The target is the UPF0297 protein SPCG_0205 from Streptococcus pneumoniae: MGFTEETVRFKLDDSNKKEISETLTDVYASLNDKGYNPINQIVGYVLSGDPAYVPRYNNARNQIRKYERDEIVEELVRYYLKGQGVDL

The starting binder is an antibody Fv: VH: EVQLVESGGGLVKPGGSLRLSCAASGFTFSNYRMHWVRQTPEKRLEWVATISASGAITYFPDSVKGRFTISRDNAKNSLYLQMNSLRAEDTAVYYCARRQILGKNIPGRGMDVWGQGTTVTVSS VL: DIVMTQTPLSLSVTPGQPASISCKSSQRFLSDDDSNFVNWYLQKPGQSPQLLIYYLSNRFSGVPDRFSGSGSGTDFTLKISRVEAEDVGVYYCMQAVEYPRTFGGGTKVEIK

Modelled complex:
Amino acid sequence: MGFTEETVRFKLDDSNKKEISETLTDVYASLNDKGYNPINQIVGYVLSGDPAYVPRYNNARNQIRKYERDEIVEELVRYYLKGQGVDL
Amino acid sequence: EVQLVESGGGLVKPGGSLRLSCAASGFTFSNYRMHWVRQTPEKRLEWVATISASGAITYFPDSVKGRFTISRDNAKNSLYLQMNSLRAEDTAVYYCARRQILGKNIPGRGMDVWGQGTTVTVSS
Amino acid sequence: DIVMTQTPLSLSVTPGQPASISCKSSQRFLSDDDSNFVNWYLQKPGQSPQLLIYYLSNRFSGVPDRFSGSGSGTDFTLKISRVEAEDVGVYYCMQAVEYPRTFGGGTKVEIK
Repeated sequence: MGFTEETVRFKLDDSNKKEISETLTDVYASLNDKGYNPINQIVGYVLSGDPAYVPRYNNARNQIRKYERDEIVEELVRYYLKGQGVDL
Repeated sequence: EVQLVESGGGLVKPGGSLRLSCAASGFTFSNYRMHWVRQTPEKRLEWVATISASGAITYFPDSVKGRFTISRDNAKNSLYLQMNSLRAEDTAVYYCARRQILGKNIPGRGMDVWGQGTTVTVSS
Repeated sequence: DIVMTQTPLSLSVTPGQPASISCKSSQRFLSDDDSNFVNWYLQKPGQSPQLLIYYLSNRFSGVPDRFSGSGSGTDFTLKISRVEAEDVGVYYCMQAVEYPRTFGGGTKVEIK
């Protein structure tokens, strides 16, 4: 992904992929803070589309809803395969 | 200037096929989820297809599922709608539309740019 | 599918007077904050639809502040505080909560 929005001094960010990773990490932390199993809740949301799986605490519900669920799934699949050594 | 231009509409008999094209310019087409929306003669708007930015994932309502196919060629900045087994109720003006992106690559859910539309008439 | 029901079908408005358009969904969105994926479009005569309001109440770029959106639960409203001649056209609400995306039936606004 070759998109660049900032100069080198301001840490050039390039893609939705980076932002999805940060969003999932923040949502995980918020779910964990509220005593949920974060994996179960994220998977439940992704599969069902029911935002009740993710609480409003720390704006986690609105954060995960920024992306279409299929965009989240595509990024997760790409990330996993890249981590397994698949050249994408 | 950001622009979407549809083409390929025409008069077709029931059961026929038609392929619509949408040429995109003035923006990075490959970053955008794209839609087809049609407007019936009664002026109702109906969503008819969505394709993800990569082209890997598509959605259709039940009314066209199995008959319509959506595709894109990101190298050519082009979006397509293949319509098969056309019916009278498919008569409409067909628009391509781009999914809104809010600042810093945050996806929106509105359709912020629409083409001028191309007319499909399905009639005996 | 979520059905969006718009009323009225048409409005005839004296210039400078307010207008209000209702859109009701067939399903209650989960909560008011989480149901903000209601959008409004305007189709001016002879033109393609244009985005007017996104996420319930946010005006799209270039949309005058006389347009405002609000609502909760199943009831959503677009208001035009002072209708001008350029506001003539058909207004559509749309839910973007889920696929299929669904539009209201439209409200035609005319100048008397």

Binder residues are marked HC (heavy chain) or LC (light chain), unmarked residues belong to the target, and numbering is sequential along each chain. Structures and binding changes come from a model's assessment of each variant and are computed, not measured.

The site is largely helical and rich in charge. HC R33, HC R99 and LC R101 initially form salt bridges with an acidic patch comprising E68, D70 and E71, while HC S54 and HC Y59 hydrogen-bond to E74 and D70, respectively. Nearby, R65 pairs with LC D34 and rests against LC F37. Each mutant is compared with the parent sequence, the best design so far.

With HC N105Y + HC P107V + HC R109W + LC S35E, computed binding goes down. In the parent sequence, HC P107 lies against Y67 and HC R109 hydrogen-bonds to the R65 backbone. The mutations may disturb this part of CDR-H3, but the mutant cannot be placed reliably, so its contacts are unknown.

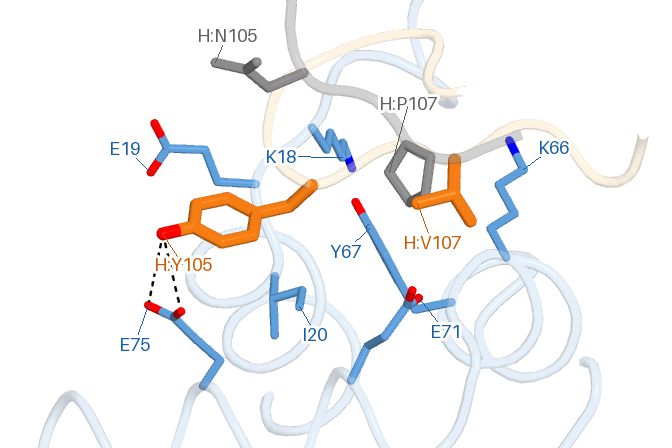
HC N105Y + HC P107V near K66 and Y67, with the old binder overlaid on the new pose, old side chains gray, new ones orange and target residues blue. Only one of the repeated predictions is pictured each time, with dashes for its possible hydrogen bonds; some don't hold up in repeat predictions, and the text doesn't count them.

HC I57A, in CDR-H2, sends computed binding sharply up and is carried forward. Both side chains lie against D70, so that contact does not explain the gain. The binder shifts, and the smaller alanine may allow a better fit in this background.

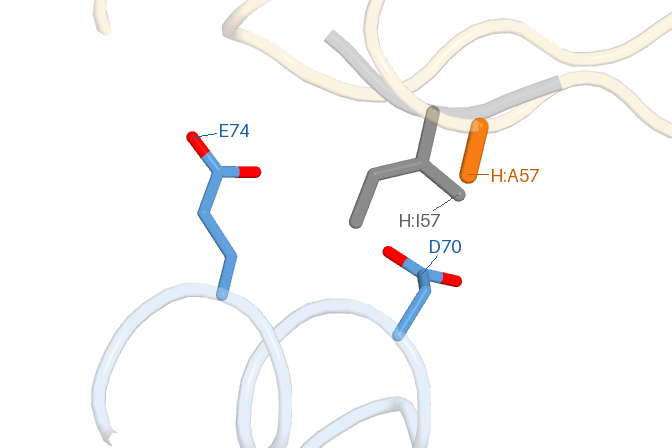
HC I57A beside D70 and E74.

For HC Y32H + HC L102D + LC L30K + LC D33E, computed binding goes up, and all four mutations enter the parent sequence. LC E33, in CDR-L1, forms salt bridges with R56 and R61, where the shorter aspartate reaches only R56. HC H32 gains contact with L12, HC D102 grazes K66, and LC K30 only brushes P51, against which leucine had packed. Better charge pairing may help, although no mutation is isolated.

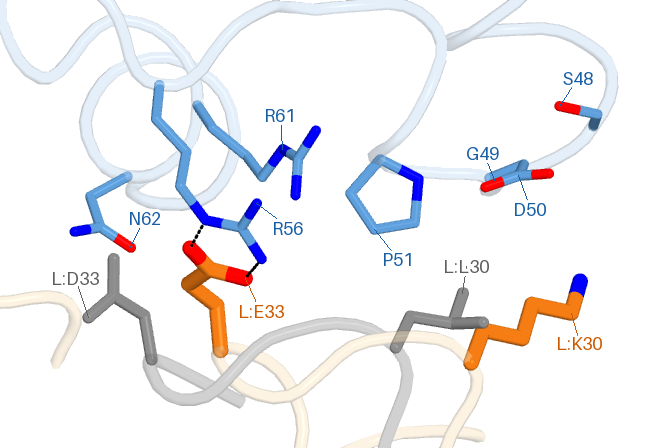
LC D33E + LC L30K with P51, R56 and R61.

The mutant HC D102T + HC P107Q + HC R109T + LC F37D takes computed binding far down. Threonine at HC 109 loses the hydrogen bond to the R65 backbone, and aspartate at LC 37 gives up the aromatic packing against R65 without forming a salt bridge. HC R33 also loses its pairing with E71, suggesting damage on both sides of the site.

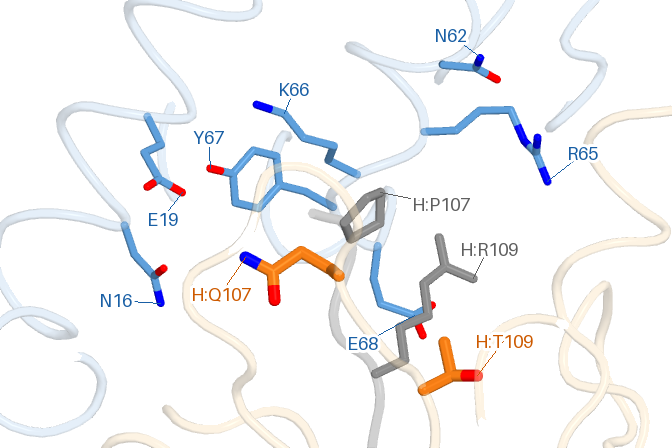
HC P107Q + HC R109T near R65, K66 and E68.

HC H32Y + HC A57I + LC D34N lowers computed binding. The neutral amide at LC 34 reduces a salt bridge with R65 to a hydrogen bond, a plausible cost. However, HC Y32 also trades L12 packing for a hydrogen bond to S15, and HC I57 restores bulk beside D70, so the cause remains open.

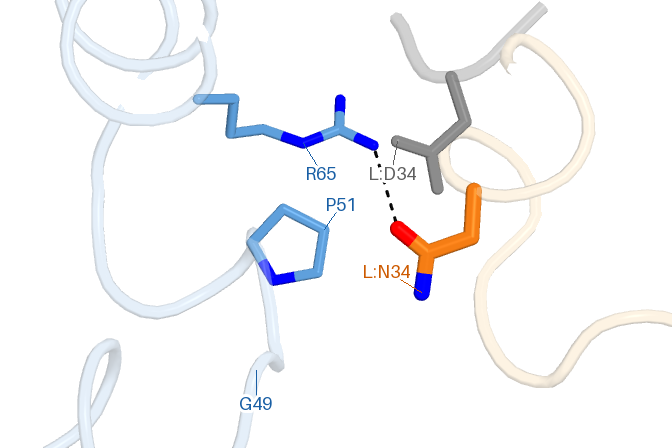
LC D34N with G49, P51 and R65.

Under HC R33K + HC N105Q + HC D112W + LC D34Q, computed binding drops steeply. No dependable pose emerges. In the parent sequence, HC R33 bridges D70 and E71 while LC D34 pairs with R65. Lysine lacks arginine's broad hydrogen-bonding head and glutamine lacks a charge, so both anchors may suffer.

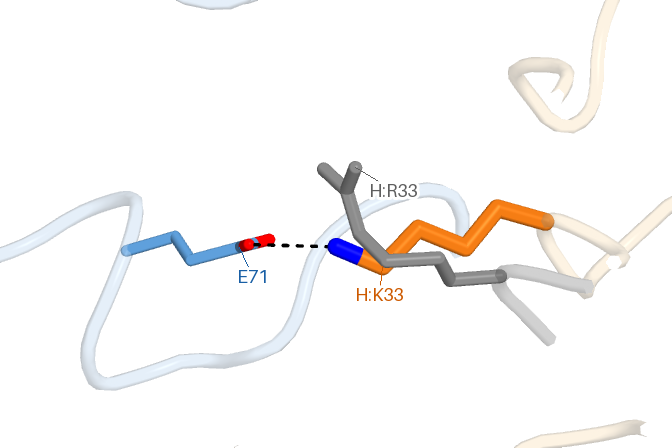
HC R33K near E71, with the old binder overlaid on the new pose.

HC G108R + HC R109Y + LC E33D leaves computed binding about level, and the parent sequence stays. Tyrosine at HC 109 exchanges the R65 backbone bond for packing and backbone hydrogen bonds at K66 and E68, and removes a positive charge near R65. LC D33 keeps R56 but loses R61, while HC R108 finds no lasting partner. Gains and losses may cancel.

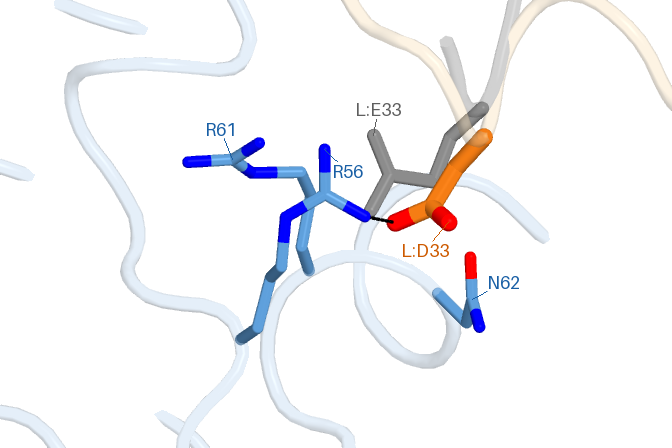
LC E33D with R56, R61 and N62.

With LC A96M, in CDR-L3, computed binding probably goes down. Neither residue holds a contact with the target, so any cost of the larger side chain is presumably indirect. The binder shifts, and several LC contacts with F3 disappear.

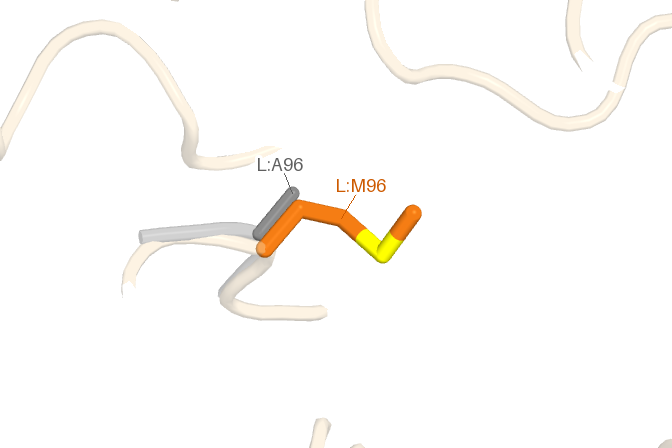
LC A96M, with the old binder overlaid on the new pose and no target residue close enough to draw.

HC H32Y + HC N105W + LC S61N brings computed binding down. Neither new aromatic residue engages the target, whereas HC H32 had touched L12 and HC N105 had grazed K66. In CDR-L2, LC N61 replaces a hydrogen bond to the V8 backbone with packing against K11. New salt bridges elsewhere, to E68 and K66, apparently do not compensate.

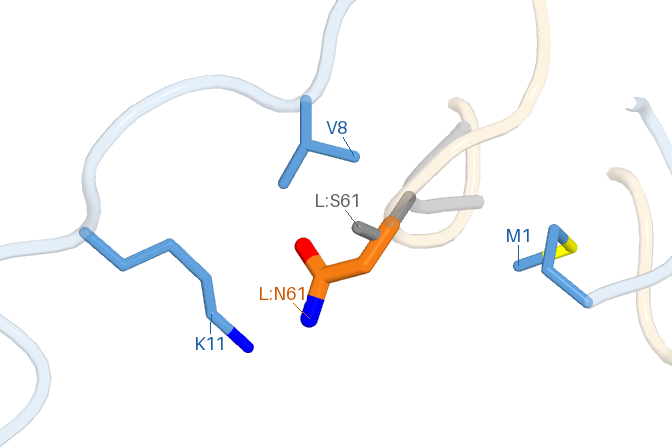
LC S61N with M1, V8 and K11.

After HC I101L, in CDR-H3, computed binding is essentially unchanged. Leucine settles against L12, where isoleucine only skims F10, L12 and D13, but LC F37 loses its packing against R65. The mutation is not retained.

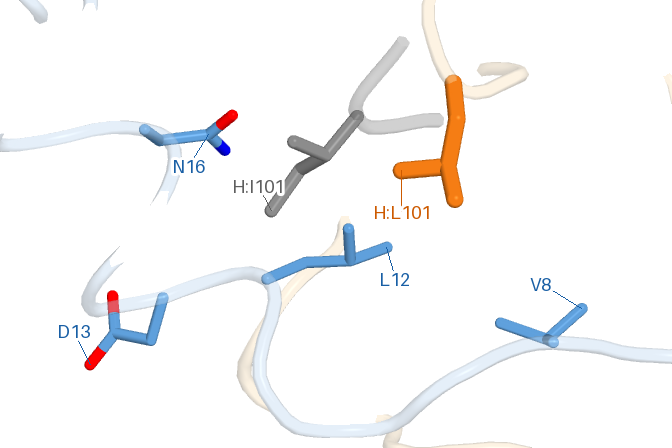
HC I101L with V8, L12, D13 and N16.

Combining HC I101P + LC E33D + LC A96T makes little difference to computed binding, and none is kept. Proline rests against D13 and S15, and LC T96 makes no stable contact. LC D33 here pairs with both R56 and R61, so glutamate's extra length is not always needed to reach them.

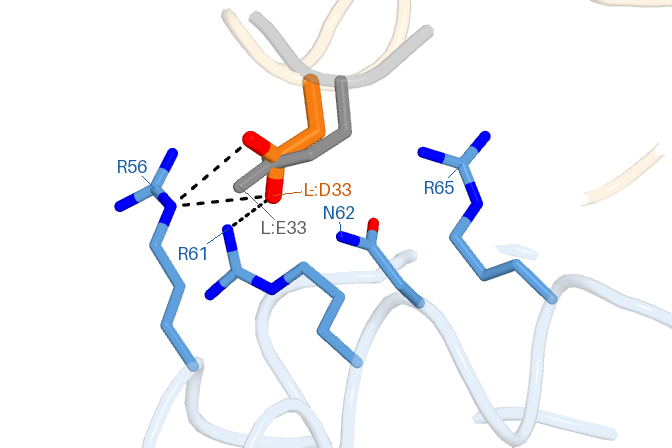
LC E33D among R56, R61, N62 and R65.

For HC T28R + HC N31H + HC R109Q, computed binding falls a long way. Both new CDR-H1 residues contact F3, and the backbone hydrogen bond from HC 109 moves from R65 to K66. The shifted pose separates HC P107 from K66 and brings HC D102 near D14, where like charges may repel.

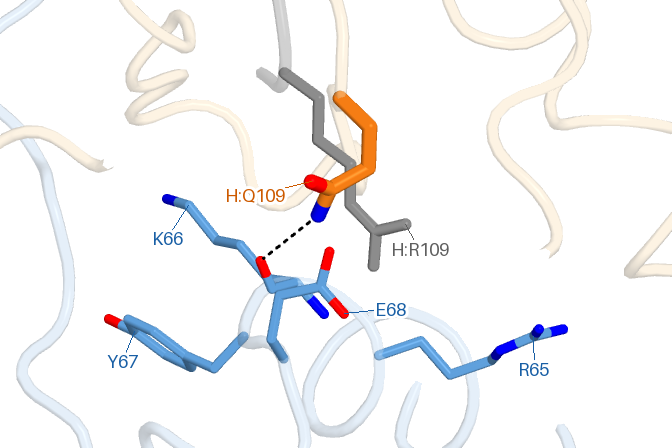
HC R109Q with R65, K66, Y67 and E68.

HC I101P alone holds computed binding roughly steady and is not adopted. Proline now meets E5, replacing isoleucine's glancing contacts. Its changing partners suggest that this position has no fixed role at the interface.

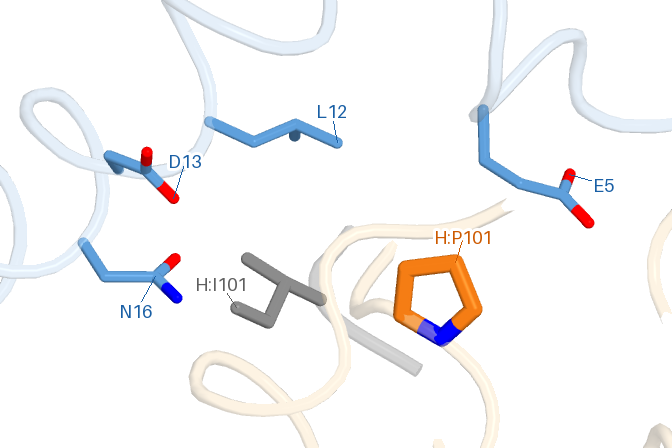
HC I101P with E5, L12, D13 and N16.

With HC N105Q, computed binding hardly moves, so the parent sequence stands. The longer amide exchanges a faint contact with K66 for an equally faint one with N59. This tolerance suggests that the earlier steep drop involving HC N105Q depends on the accompanying mutations.

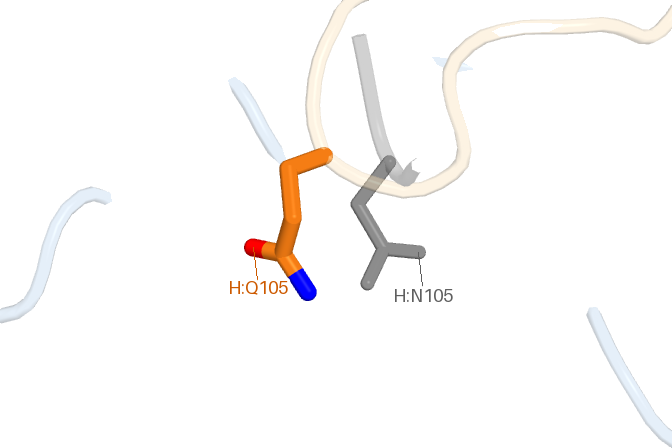
HC N105Q, with the old binder overlaid on the new pose and no target residue within drawing range.

HC A57I + LC S31Y + LC F60Y moves computed binding up, and all three are kept. Where serine only brushes P51 and R61, LC Y31 lies along G49, D50 and P51 and hydrogen-bonds to the S48 backbone. A ring with a hydroxyl plausibly suits this glycine- and proline-containing stretch. HC I57 touches E74 as well as D70, and LC 60 stays out of contact. HC R99 also gains a salt bridge with E68 as the pose adjusts, and the credit cannot be assigned to one mutation.

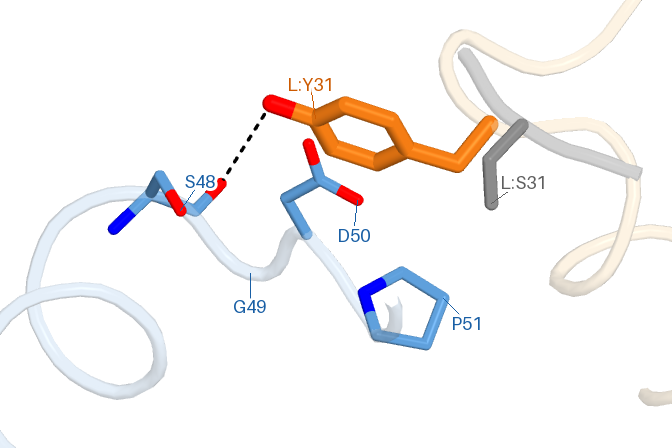
LC S31Y near S48, G49, D50 and P51, with the old binder overlaid on the new pose.

This mutant is the best design overall, with computed binding far above the start: VH: EVQLVESGGGLVKPGGSLRLSCAASGFTFSNHRMHWVRQTPEKRLEWVATISASGAITYFPDSVKGRFTISRDNAKNSLYLQMNSLRAEDTAVYYCARRQIDGKNIPGRGMDVWGQGTTVTVSS VL: DIVMTQTPLSLSVTPGQPASISCKSSQRFKYDEDSNFVNWYLQKPGQSPQLLIYYLSNRYSGVPDRFSGSGSGTDFTLKISRVEAEDVGVYYCMQAVEYPRTFGGGTKVEIK

It carries HC Y32H + HC L102D + LC L30K + LC S31Y + LC D33E + LC F60Y, with HC 57 back at isoleucine, and its interface is predicted with confidence.

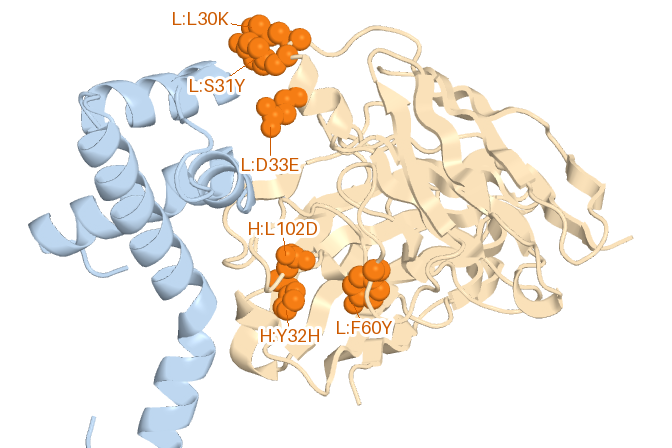
The final complex, with the target pale blue, the binder pale orange and side chains that differ from the start as orange spheres.

The predictions favor a binder that complements two charged patches. Arginines at HC 33, HC 99 and LC 101 meet E68, D70 and E71, supported by hydrogen bonds from HC S54, HC Y59 and LC Y99 to E74, D70 and E68. Acidic side chains at LC 33 and LC 34 meet R56, R61 and R65, with the aromatic LC F37 and LC Y55 also holding R65. Either acid appears acceptable at LC 33, and tyrosine at LC 31 extends the interface over S48 to P51. The preferred size at HC 57 may depend on context: alanine helps greatly on its own, yet isoleucine appears in the best design.

The predictions argue against neutralizing LC D34, replacing HC R33 or LC F37, or returning HC H32 to tyrosine, although this evidence comes entirely from combined mutations. Replacing HC R109 is similarly risky, with only the tyrosine-containing mutant holding level, and methionine at LC 96 is probably best avoided. New contacts with the target's N-terminal residues vary from pose to pose and bring no dependable gain in computed binding, so the charged core deserves priority.